The target is a bacterial DUF1877 family protein: MRLWLEIEGEGALPILPGEGAALCAFCSFAVSRGFGATHPLIALADRLHDQHRVRMGPLTTFYDSEVEDAEDSEKLELAWQDAAELKEAAEQMITALDSDEQARTLARRGGAEELQEQAGALVAQLGQAVERARRVRLVYAL

The starting design is an 84-residue minibinder: MTAQERLEEYRKNPGSRELVRAEKNGIIYRAFLVPLEDGGEEWALFIRNADDPEDVDVLILKERKLRRRFRQMIKDIAEENAKR

A model of the two together, with the target as the first chain:
């Protein structure tokens, strides 16, 4: 699985380290947080949200890059979001992962050990979008 | 109802099908398709820690793209395991 950033009006940004696979795995499980599930990446999302106040909304706003019907096109259009808000959420997550050994352990157990590195690369790319005052979206492919 | 109780209900339902199963990093994944009375379908992903068989989570996969993503992930793990 791959995950990448697109800038509105400019297209896809360069491939992230590891093709963004750890981000893709985390985001995929994080959409199911808040129900007490014990999967390491769901528990990580709950921990980031509850203990570190990381905004999960921007981090879970993503869609499949493959368009098969009108619903896919609509969902992709709705995935556009403010670059500064996504950047802030990703920075909050990086700070939490840096300071919280248990959060890093959950990421490793869930198969997303590279999450902090990939989020750092994402933040760097988001800095460009913020400077250009452009919306962004997270997209993935299988 | 607990995820474990729901899993047992699905296993007993003669119309239910286990689509894929796999294990990776001490985590067991089982995806089921269960027909509903109204003619629709329910997709459930059961997730269990291999070290704690009573600790079972369930994710209801309502969105088509989400179902396809998780099903493919589990299928890839199962194919990797079959090569061993």
């Amino acid at each position: 699985m791959r995950l990448w950033l697109e800038i509105e009006g400019e297209g896809a940004l360069p491939i992230l380290p590891g093709e963004g696979a750890a981000l893709c795995a985390f985001c995929s499980f994080a959409v199911s947080r808040g129900f007490g599930a014990t999967h390491p990446l769901i528990a990580l999302a709950d921990r980031l949200h509850d203990q570190h106040r990381v905004r999960m909304g921007p981090l879970t706003t993503f869609y499949d890059s493959e368009v098969e019907d009108a619903e896919d096109s609509e969902k992709l259009e709705l995935a556009w979001q403010d670059a500064a808000e996504l950047k802030e959420a990703a920075e909050q997550m990086i700070t939490a992962l840096d300071s919280d050994e248990q959060a890093r352990t959950l990421a490793r157990r869930g198969g997303a050990e590279e999450l902090q590195e990939q989020a750092g690369a994402l933040v760097a790319q988001l800095g460009q979008a913020v400077e250009r005052a452009r919306r962004v979206r997270l997209v993935y492919a299988l | 109802m607990t995820a474990q109780e729901r899993l047992e209900e699905y296993r007993k339902n003669p119309g239910s099908r286990e689509l894929v199963r796999a294990e990776k990093n001490g985590i067991i994944y089982r995806a089921f398709l269960v027909p509903l009375e109204d003619g629709g379908e329910e997709w459930a992903l059961f997730i269990r820690n291999a070290d704690d068989p009573e600790d079972v989570d369930v994710l209801i996969l309502k969105e088509r793209k989400l179902r396809r993503r998780f099903r493919q992930m589990i299928k890839d793990i199962a194919e990797e395991n079959a090569k061993r």

The binder's strands lie against target Thr38, His39, Pro40 and Ile42. Its second helix covers target Met1, Ser28, Phe29, Phe62, Tyr140 and Leu142, and reaches an acidic stretch that includes Asp64, Glu66, Glu68 and Asp72.

All complexes here are modeled, so the binding outcomes are predictions, not measurements. Each mutant is built from, and compared with, the best design so far, called the template.

## Mutant 1

Binder Arg69, in the second helix, rests against target Met1, Ser28, Phe62, Tyr140 and Leu142, and hydrogen-bonds to Ser28 and Tyr140. What should we expect from Arg69→Asn?

Predicted binding improves greatly, and this mutant becomes the template. Asn69 keeps the hydrogen bond to target Ser28 and the contacts with Met1 and Tyr140, while the backbone of binder Lys65 gains a hydrogen bond to target Tyr140. A compact, neutral side chain probably suits this largely nonpolar patch better than a long, charged one.

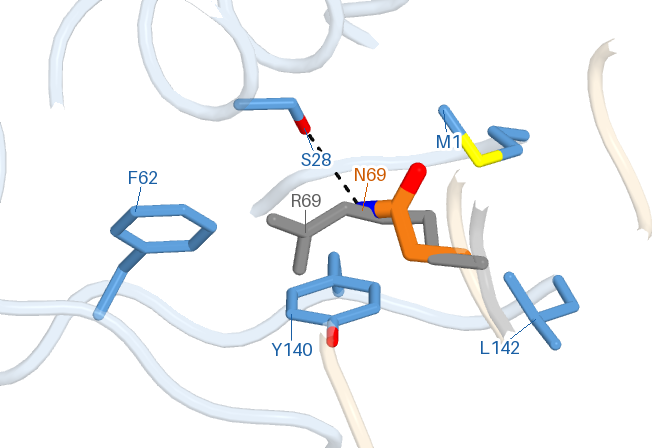
Arg69→Asn, with the old side chain gray, the new one orange, and target Met1, Ser28, Phe62, Tyr140 and Leu142 blue. The close-ups each come from a single predicted structure, whose polar contacts are dashed; some don't hold up in repeat predictions, and the text doesn't count them.

## Mutant 2

Imagine changing only Val56→Ser, at a fourth-strand position with no lasting target contact. How would affinity compare?

Predicted affinity is much lower, and no reliable bound arrangement emerges. Contacts do not explain this. Serine favors strands less than valine does, a cost that may depend on the surrounding sequence.

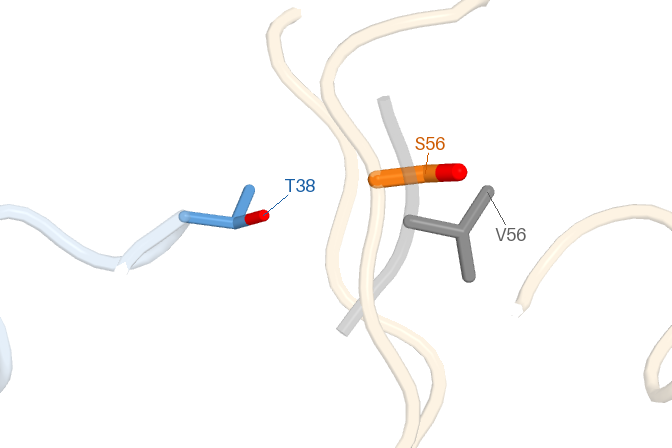
Val56→Ser, shown with target Thr38.

## Mutant 3

Binder Ile47, in the third strand, touches target His39. On the second helix, Met73 touches target Phe29, and Lys65 forms salt bridges with target Asp64 and Asp72. Do Ile47→Asn, Lys65→Asn and Met73→Glu make a better binder?

No, it is predicted to be far poorer, and its placement is uncertain. Losing nonpolar contacts and a positive charge beside the acidic stretch could both hurt, but the effects cannot be separated.

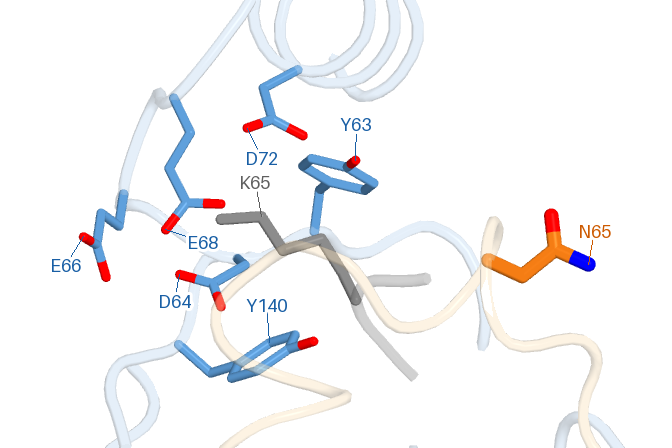
Lys65→Asn, overlaid on the template's pose, with target Tyr63, Asp64, Glu66, Asp72 and Tyr140.

## Mutant 4

Binder Asn69 contacts target Met1 and Tyr140 and hydrogen-bonds to Ser28. True or false: Asn69→Lys strengthens binding?

False; modeled binding is much weaker, with no dependable fit. Like arginine, lysine brings length and positive charge, which this patch seems to accommodate poorly.

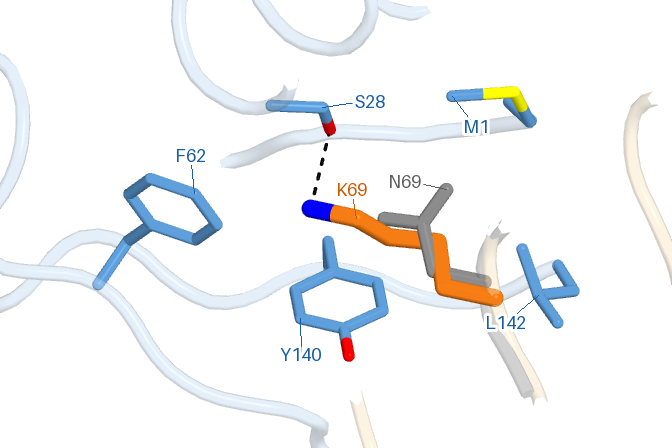
Asn69→Lys among target Met1, Ser28, Phe62, Tyr140 and Leu142.

## Mutant 5

Asn69→Asp replaces the amide next to target Ser28 with a similarly shaped carboxylate. What is the expected outcome?

Binding is predicted to be severely impaired, and no convincing complex forms. Since size hardly changes, the likely cause is the cost of partly burying a negative charge, perhaps along with losing the amide's hydrogen-bond donor.

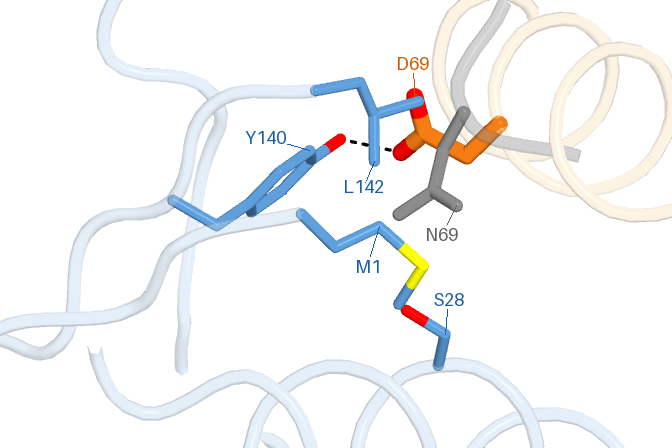
Asn69→Asp beside target Met1, Ser28, Tyr140 and Leu142.

## Mutant 6

Binder Ile60, in the fourth strand, makes no consistent contact with the target. How would a version carrying Ile60→Glu compare?

Its computed affinity is far lower, and its position on the target is unresolved. No lost contact accounts for this, though a charge in place of a nonpolar strand residue may unsettle the binder's own fold.

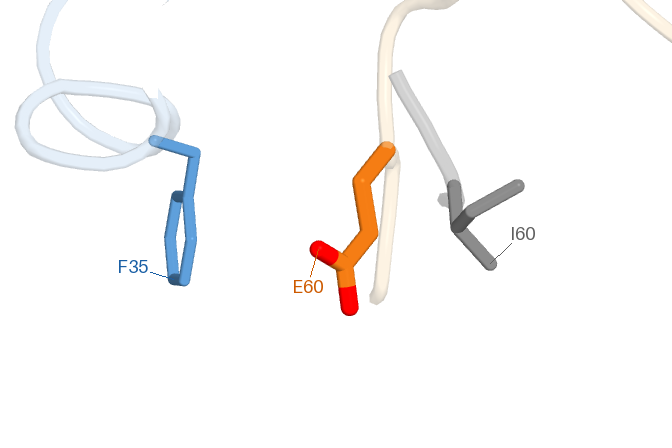
Ile60→Glu, shown with target Phe35.

## Mutant 7

Binder Tyr29, in the second strand, touches target Phe29 and hydrogen-bonds to His39. Binder Ile47 also meets that histidine, while Leu66 in the second helix grazes target Ser28, Val31 and Tyr140. Is the mutant with Tyr29→His, Ile47→Asn and Leu66→Tyr the better binder?

No, the prediction is much poorer, with no settled binding mode. Weaker packing around target His39 or crowding by the new tyrosine could be responsible.

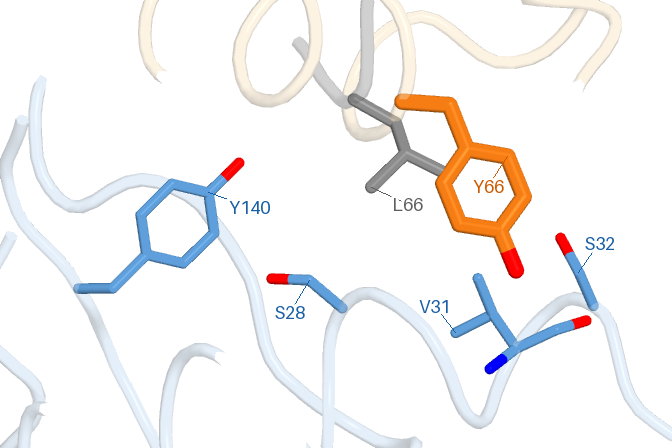
Leu66→Tyr, overlaid on the template's pose, with target Ser28, Val31, Ser32 and Tyr140.

## Mutant 8

In the binder's second helix, Phe70 lies against target Ser28 and Phe29, and Gln72 against target Leu142. Binder Tyr29 meets target Phe29 and His39. True or false: combining Tyr29→His, Phe70→Arg and Gln72→Met strengthens binding?

False; predicted binding weakens sharply, and the binder cannot be placed reliably. Trading an aromatic ring for a charge beside target Phe29 is a plausible cause, although no edit is tested alone.

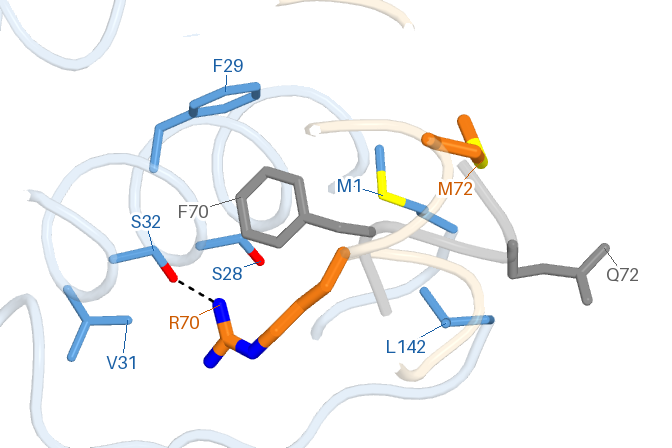
Phe70→Arg and Gln72→Met with target Met1, Ser28, Phe29 and Leu142.

## Mutant 9

Binder Leu66 only brushes target Ser28, Val31 and Tyr140. What should Leu66→Met do?

It is expected to impair binding greatly, leaving no well-defined complex. Such light contacts do not explain so large a loss. Leucine's branched shape may help seat the helix in a way that methionine cannot.

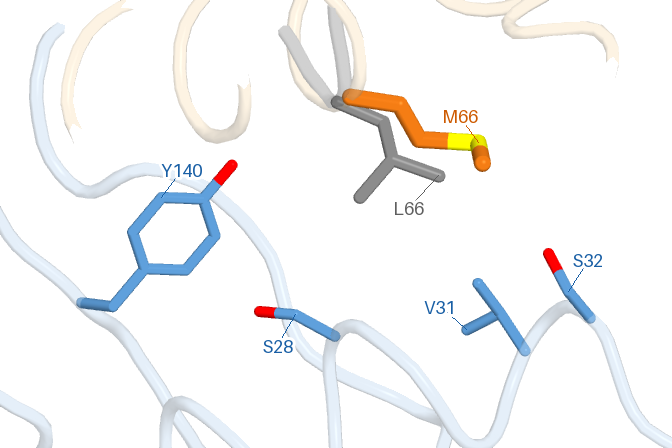
Leu66→Met, overlaid on the template's pose, with target Ser28, Val31, Ser32 and Tyr140.

## Mutant 10

Imagine Asn69→Phe, which puts an aromatic ring where the binder meets target Met1, Ser28 and Tyr140. How would affinity change?

Modeled affinity falls steeply, and the fit is uncertain. Phenylalanine's side chain cannot hydrogen-bond to target Ser28, and its rigid ring may be too bulky for the space.

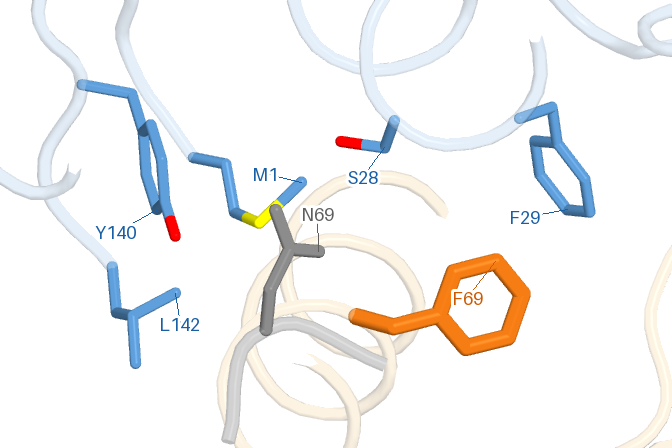
Asn69→Phe, overlaid on the template's pose, with target Met1, Ser28, Phe29, Tyr140 and Leu142.

## Mutant 11

Binder Tyr29 and Ile47 both contact target His39, and binder Asn69 hydrogen-bonds to target Ser28. Do Tyr29→Ser, Ile47→Tyr and Asn69→Leu improve on the template?

No, they give a poorer predicted binder. Leu69 touches target Met1, Ser28, Tyr140 and Leu142, and Tyr47 reaches target Phe29 and His39. However, Ser29 has no stable target contact, binder Ile27 loses target His39, and binder Arg68 loses its salt bridge to target Glu66. The losses around His39 may outweigh the new packing, so leucine itself need not be at fault.

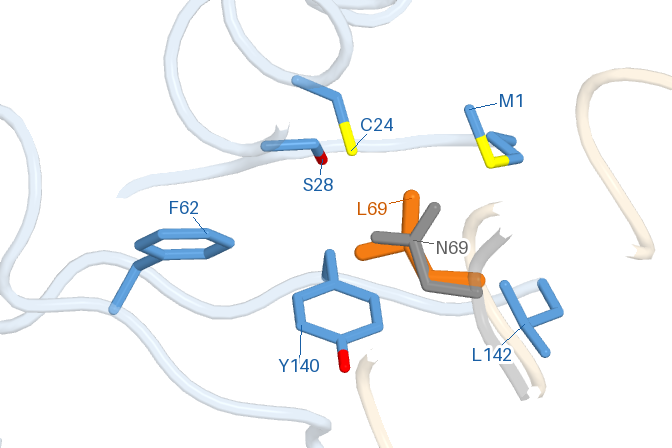
Asn69→Leu among target Met1, Cys24, Ser28, Phe62, Tyr140 and Leu142.

## Mutant 12

Binder Tyr29 leans on target Phe29 and His39 and hydrogen-bonds to the latter. True or false: Tyr29→Gln alone strengthens binding?

False; computed binding is far weaker, with no trustworthy arrangement. Glutamine can still make hydrogen bonds, which suggests that tyrosine's ring and reach matter here.

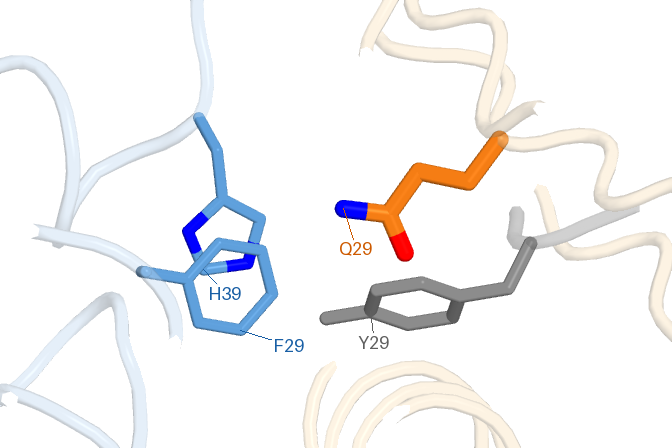
Binder Tyr29→Gln beside target Phe29 and His39.

## Mutant 13

Binder Leu59, in the fourth strand, sits against target Ser32 and Ile42. Binder Ile47 and Met73 touch target His39 and Phe29, respectively. What do you expect from Ile47→Lys, Leu59→Phe and Met73→Val?

Predicted binding is heavily impaired, and no clear docking emerges. Added charge at 47, extra bulk at 59 and shorter reach at 73 could each disturb the packing.

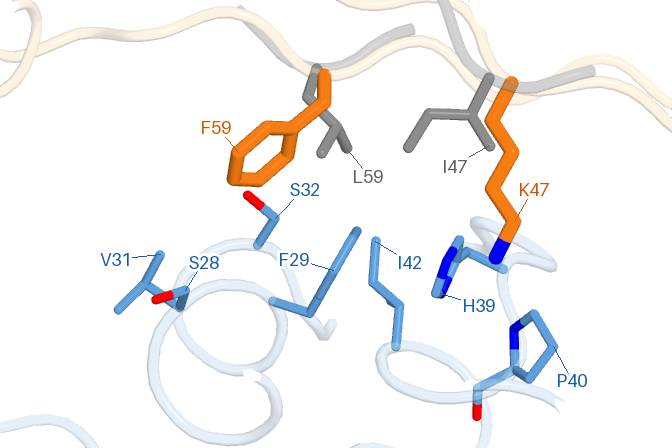
Leu59→Phe and Ile47→Lys, overlaid on the template's pose, with target Phe29, Ser32, His39 and Ile42.

## Mutant 14

Binder Asn25, in a loop, skims target Arg109 and Gly111. Second-strand Ile27 contacts target His39 and Pro40, and binder Leu59 meets target Ser32 and Ile42. How would a version with Asn25→His, Ile27→His and Leu59→Ser compare?

Its expected affinity is much lower, and its placement is doubtful. Making both Ile27 and Leu59 polar probably strips useful nonpolar surface from the sheet, though the loop edit may contribute.

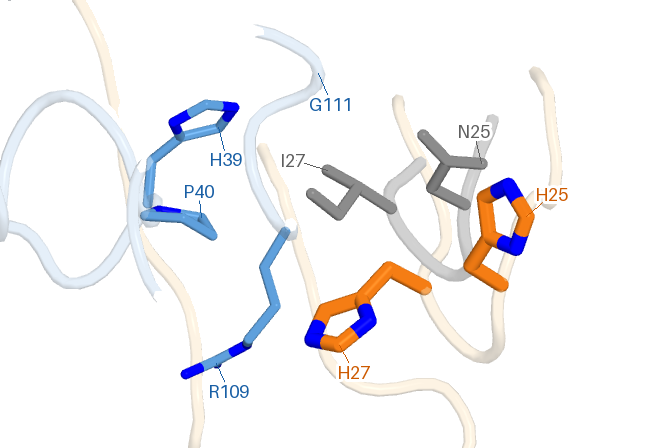
Ile27→His and Asn25→His, overlaid on the template's pose, with target His39, Pro40, Arg109 and Gly111.

## Mutant 15

Binder Phe70 and Met73 both touch target Phe29, while binder Leu59 covers target Ser32 and Ile42. Do Leu59→Asn, Phe70→Thr and Met73→Tyr yield a better binder?

No, it is modeled as far poorer, without a reliable complex. The smaller, polar residues at 59 and 70 likely give up packing that tyrosine at 73 cannot replace.

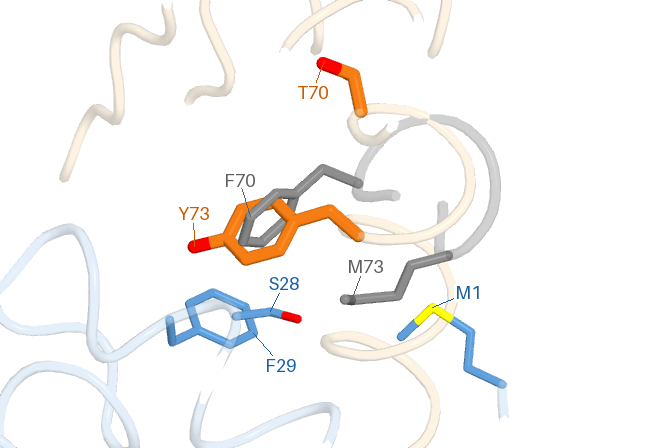
Met73→Tyr and Phe70→Thr, overlaid on the template's pose, with target Met1, Ser28 and Phe29.

## Mutant 16

Binder Ala31, in the second strand, and Val56 have no persistent target contacts, while Asn69 meets target Met1, Ser28 and Tyr140. True or false: Ala31→Leu, Val56→Ser and Asn69→Ile together strengthen binding?

True; predicted binding improves, and this mutant becomes the template. Ile69 gives up the hydrogen bond to target Ser28 but nestles against Met1, Ser28, Phe62 and Tyr140. The backbone of Ser56 hydrogen-bonds to target Thr38, and binder Asp57 trades a hydrogen bond to the target backbone at His39 for one at Ala37. Leu31 still has no regular target contact.

Isoleucine may fill the nonpolar patch better, and Leu31 may adjust the binder's internal packing, but no single edit can take the credit. Val56→Ser alone is strongly unfavorable in the predictions, so its partners either offset or alter its effect.

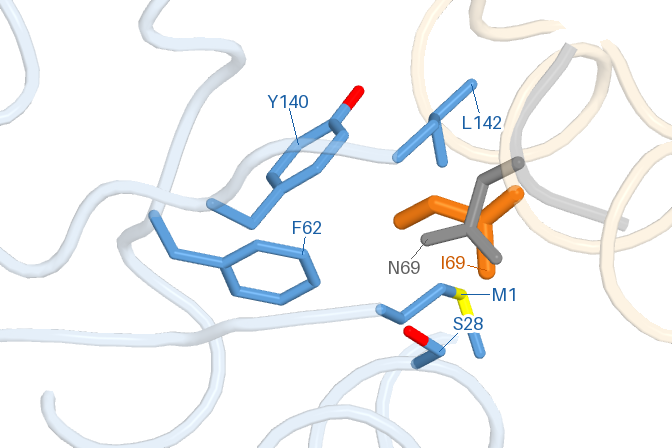
Asn69→Ile among target Met1, Ser28, Phe62, Tyr140 and Leu142.

## What the predictions favor

The best design is mutant 16, which differs from the start by Ala31→Leu, Val56→Ser and Arg69→Ile and is predicted to bind far better: MTAQERLEEYRKNPGSRELVRAEKNGIIYRLFLVPLEDGGEEWALFIRNADDPEDSDVLILKERKLRRIFRQMIKDIAEENAKR

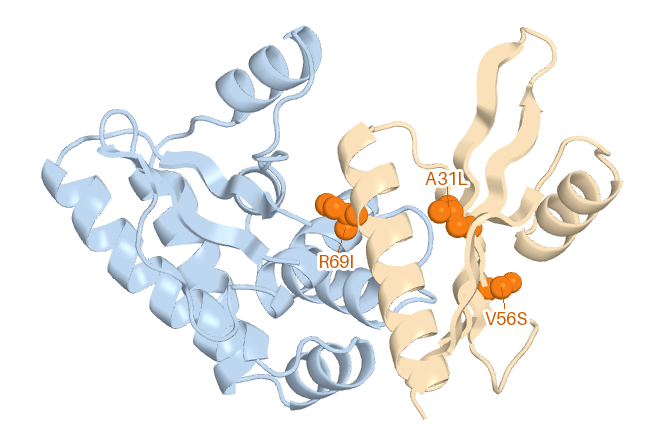
The final complex, with the target pale blue, the binder pale orange, and the side chains that differ from the start as orange spheres.

At binder position 69, the predictions favor an uncharged side chain of moderate size against target Met1, Ser28 and Tyr140: asparagine, or isoleucine in the company of Leu31 and Ser56. Nearby, they favor keeping binder Leu66 against target Ser28 and Val31. The best design also retains nonpolar Phe70 and Met73 beside target Phe29, and positive Arg64, Lys65 and Arg68 near the acidic stretch, although none of these is tested alone.

On the binder's sheet, the favored arrangement surrounds target His39 with aromatic Tyr29 and nonpolar Ile27 and Ile47. Binder Asp55 and Asp57 hydrogen-bond to target Thr38, and binder Leu59 covers target Ser32 and Ile42.

The predictions argue against charge or a bulky ring at 69, against replacing Tyr29 or Leu66, and against combinations that make the nonpolar contacts polar. They also disfavor isolated polar edits at binder Val56 and Ile60, even though neither residue steadily touches the target.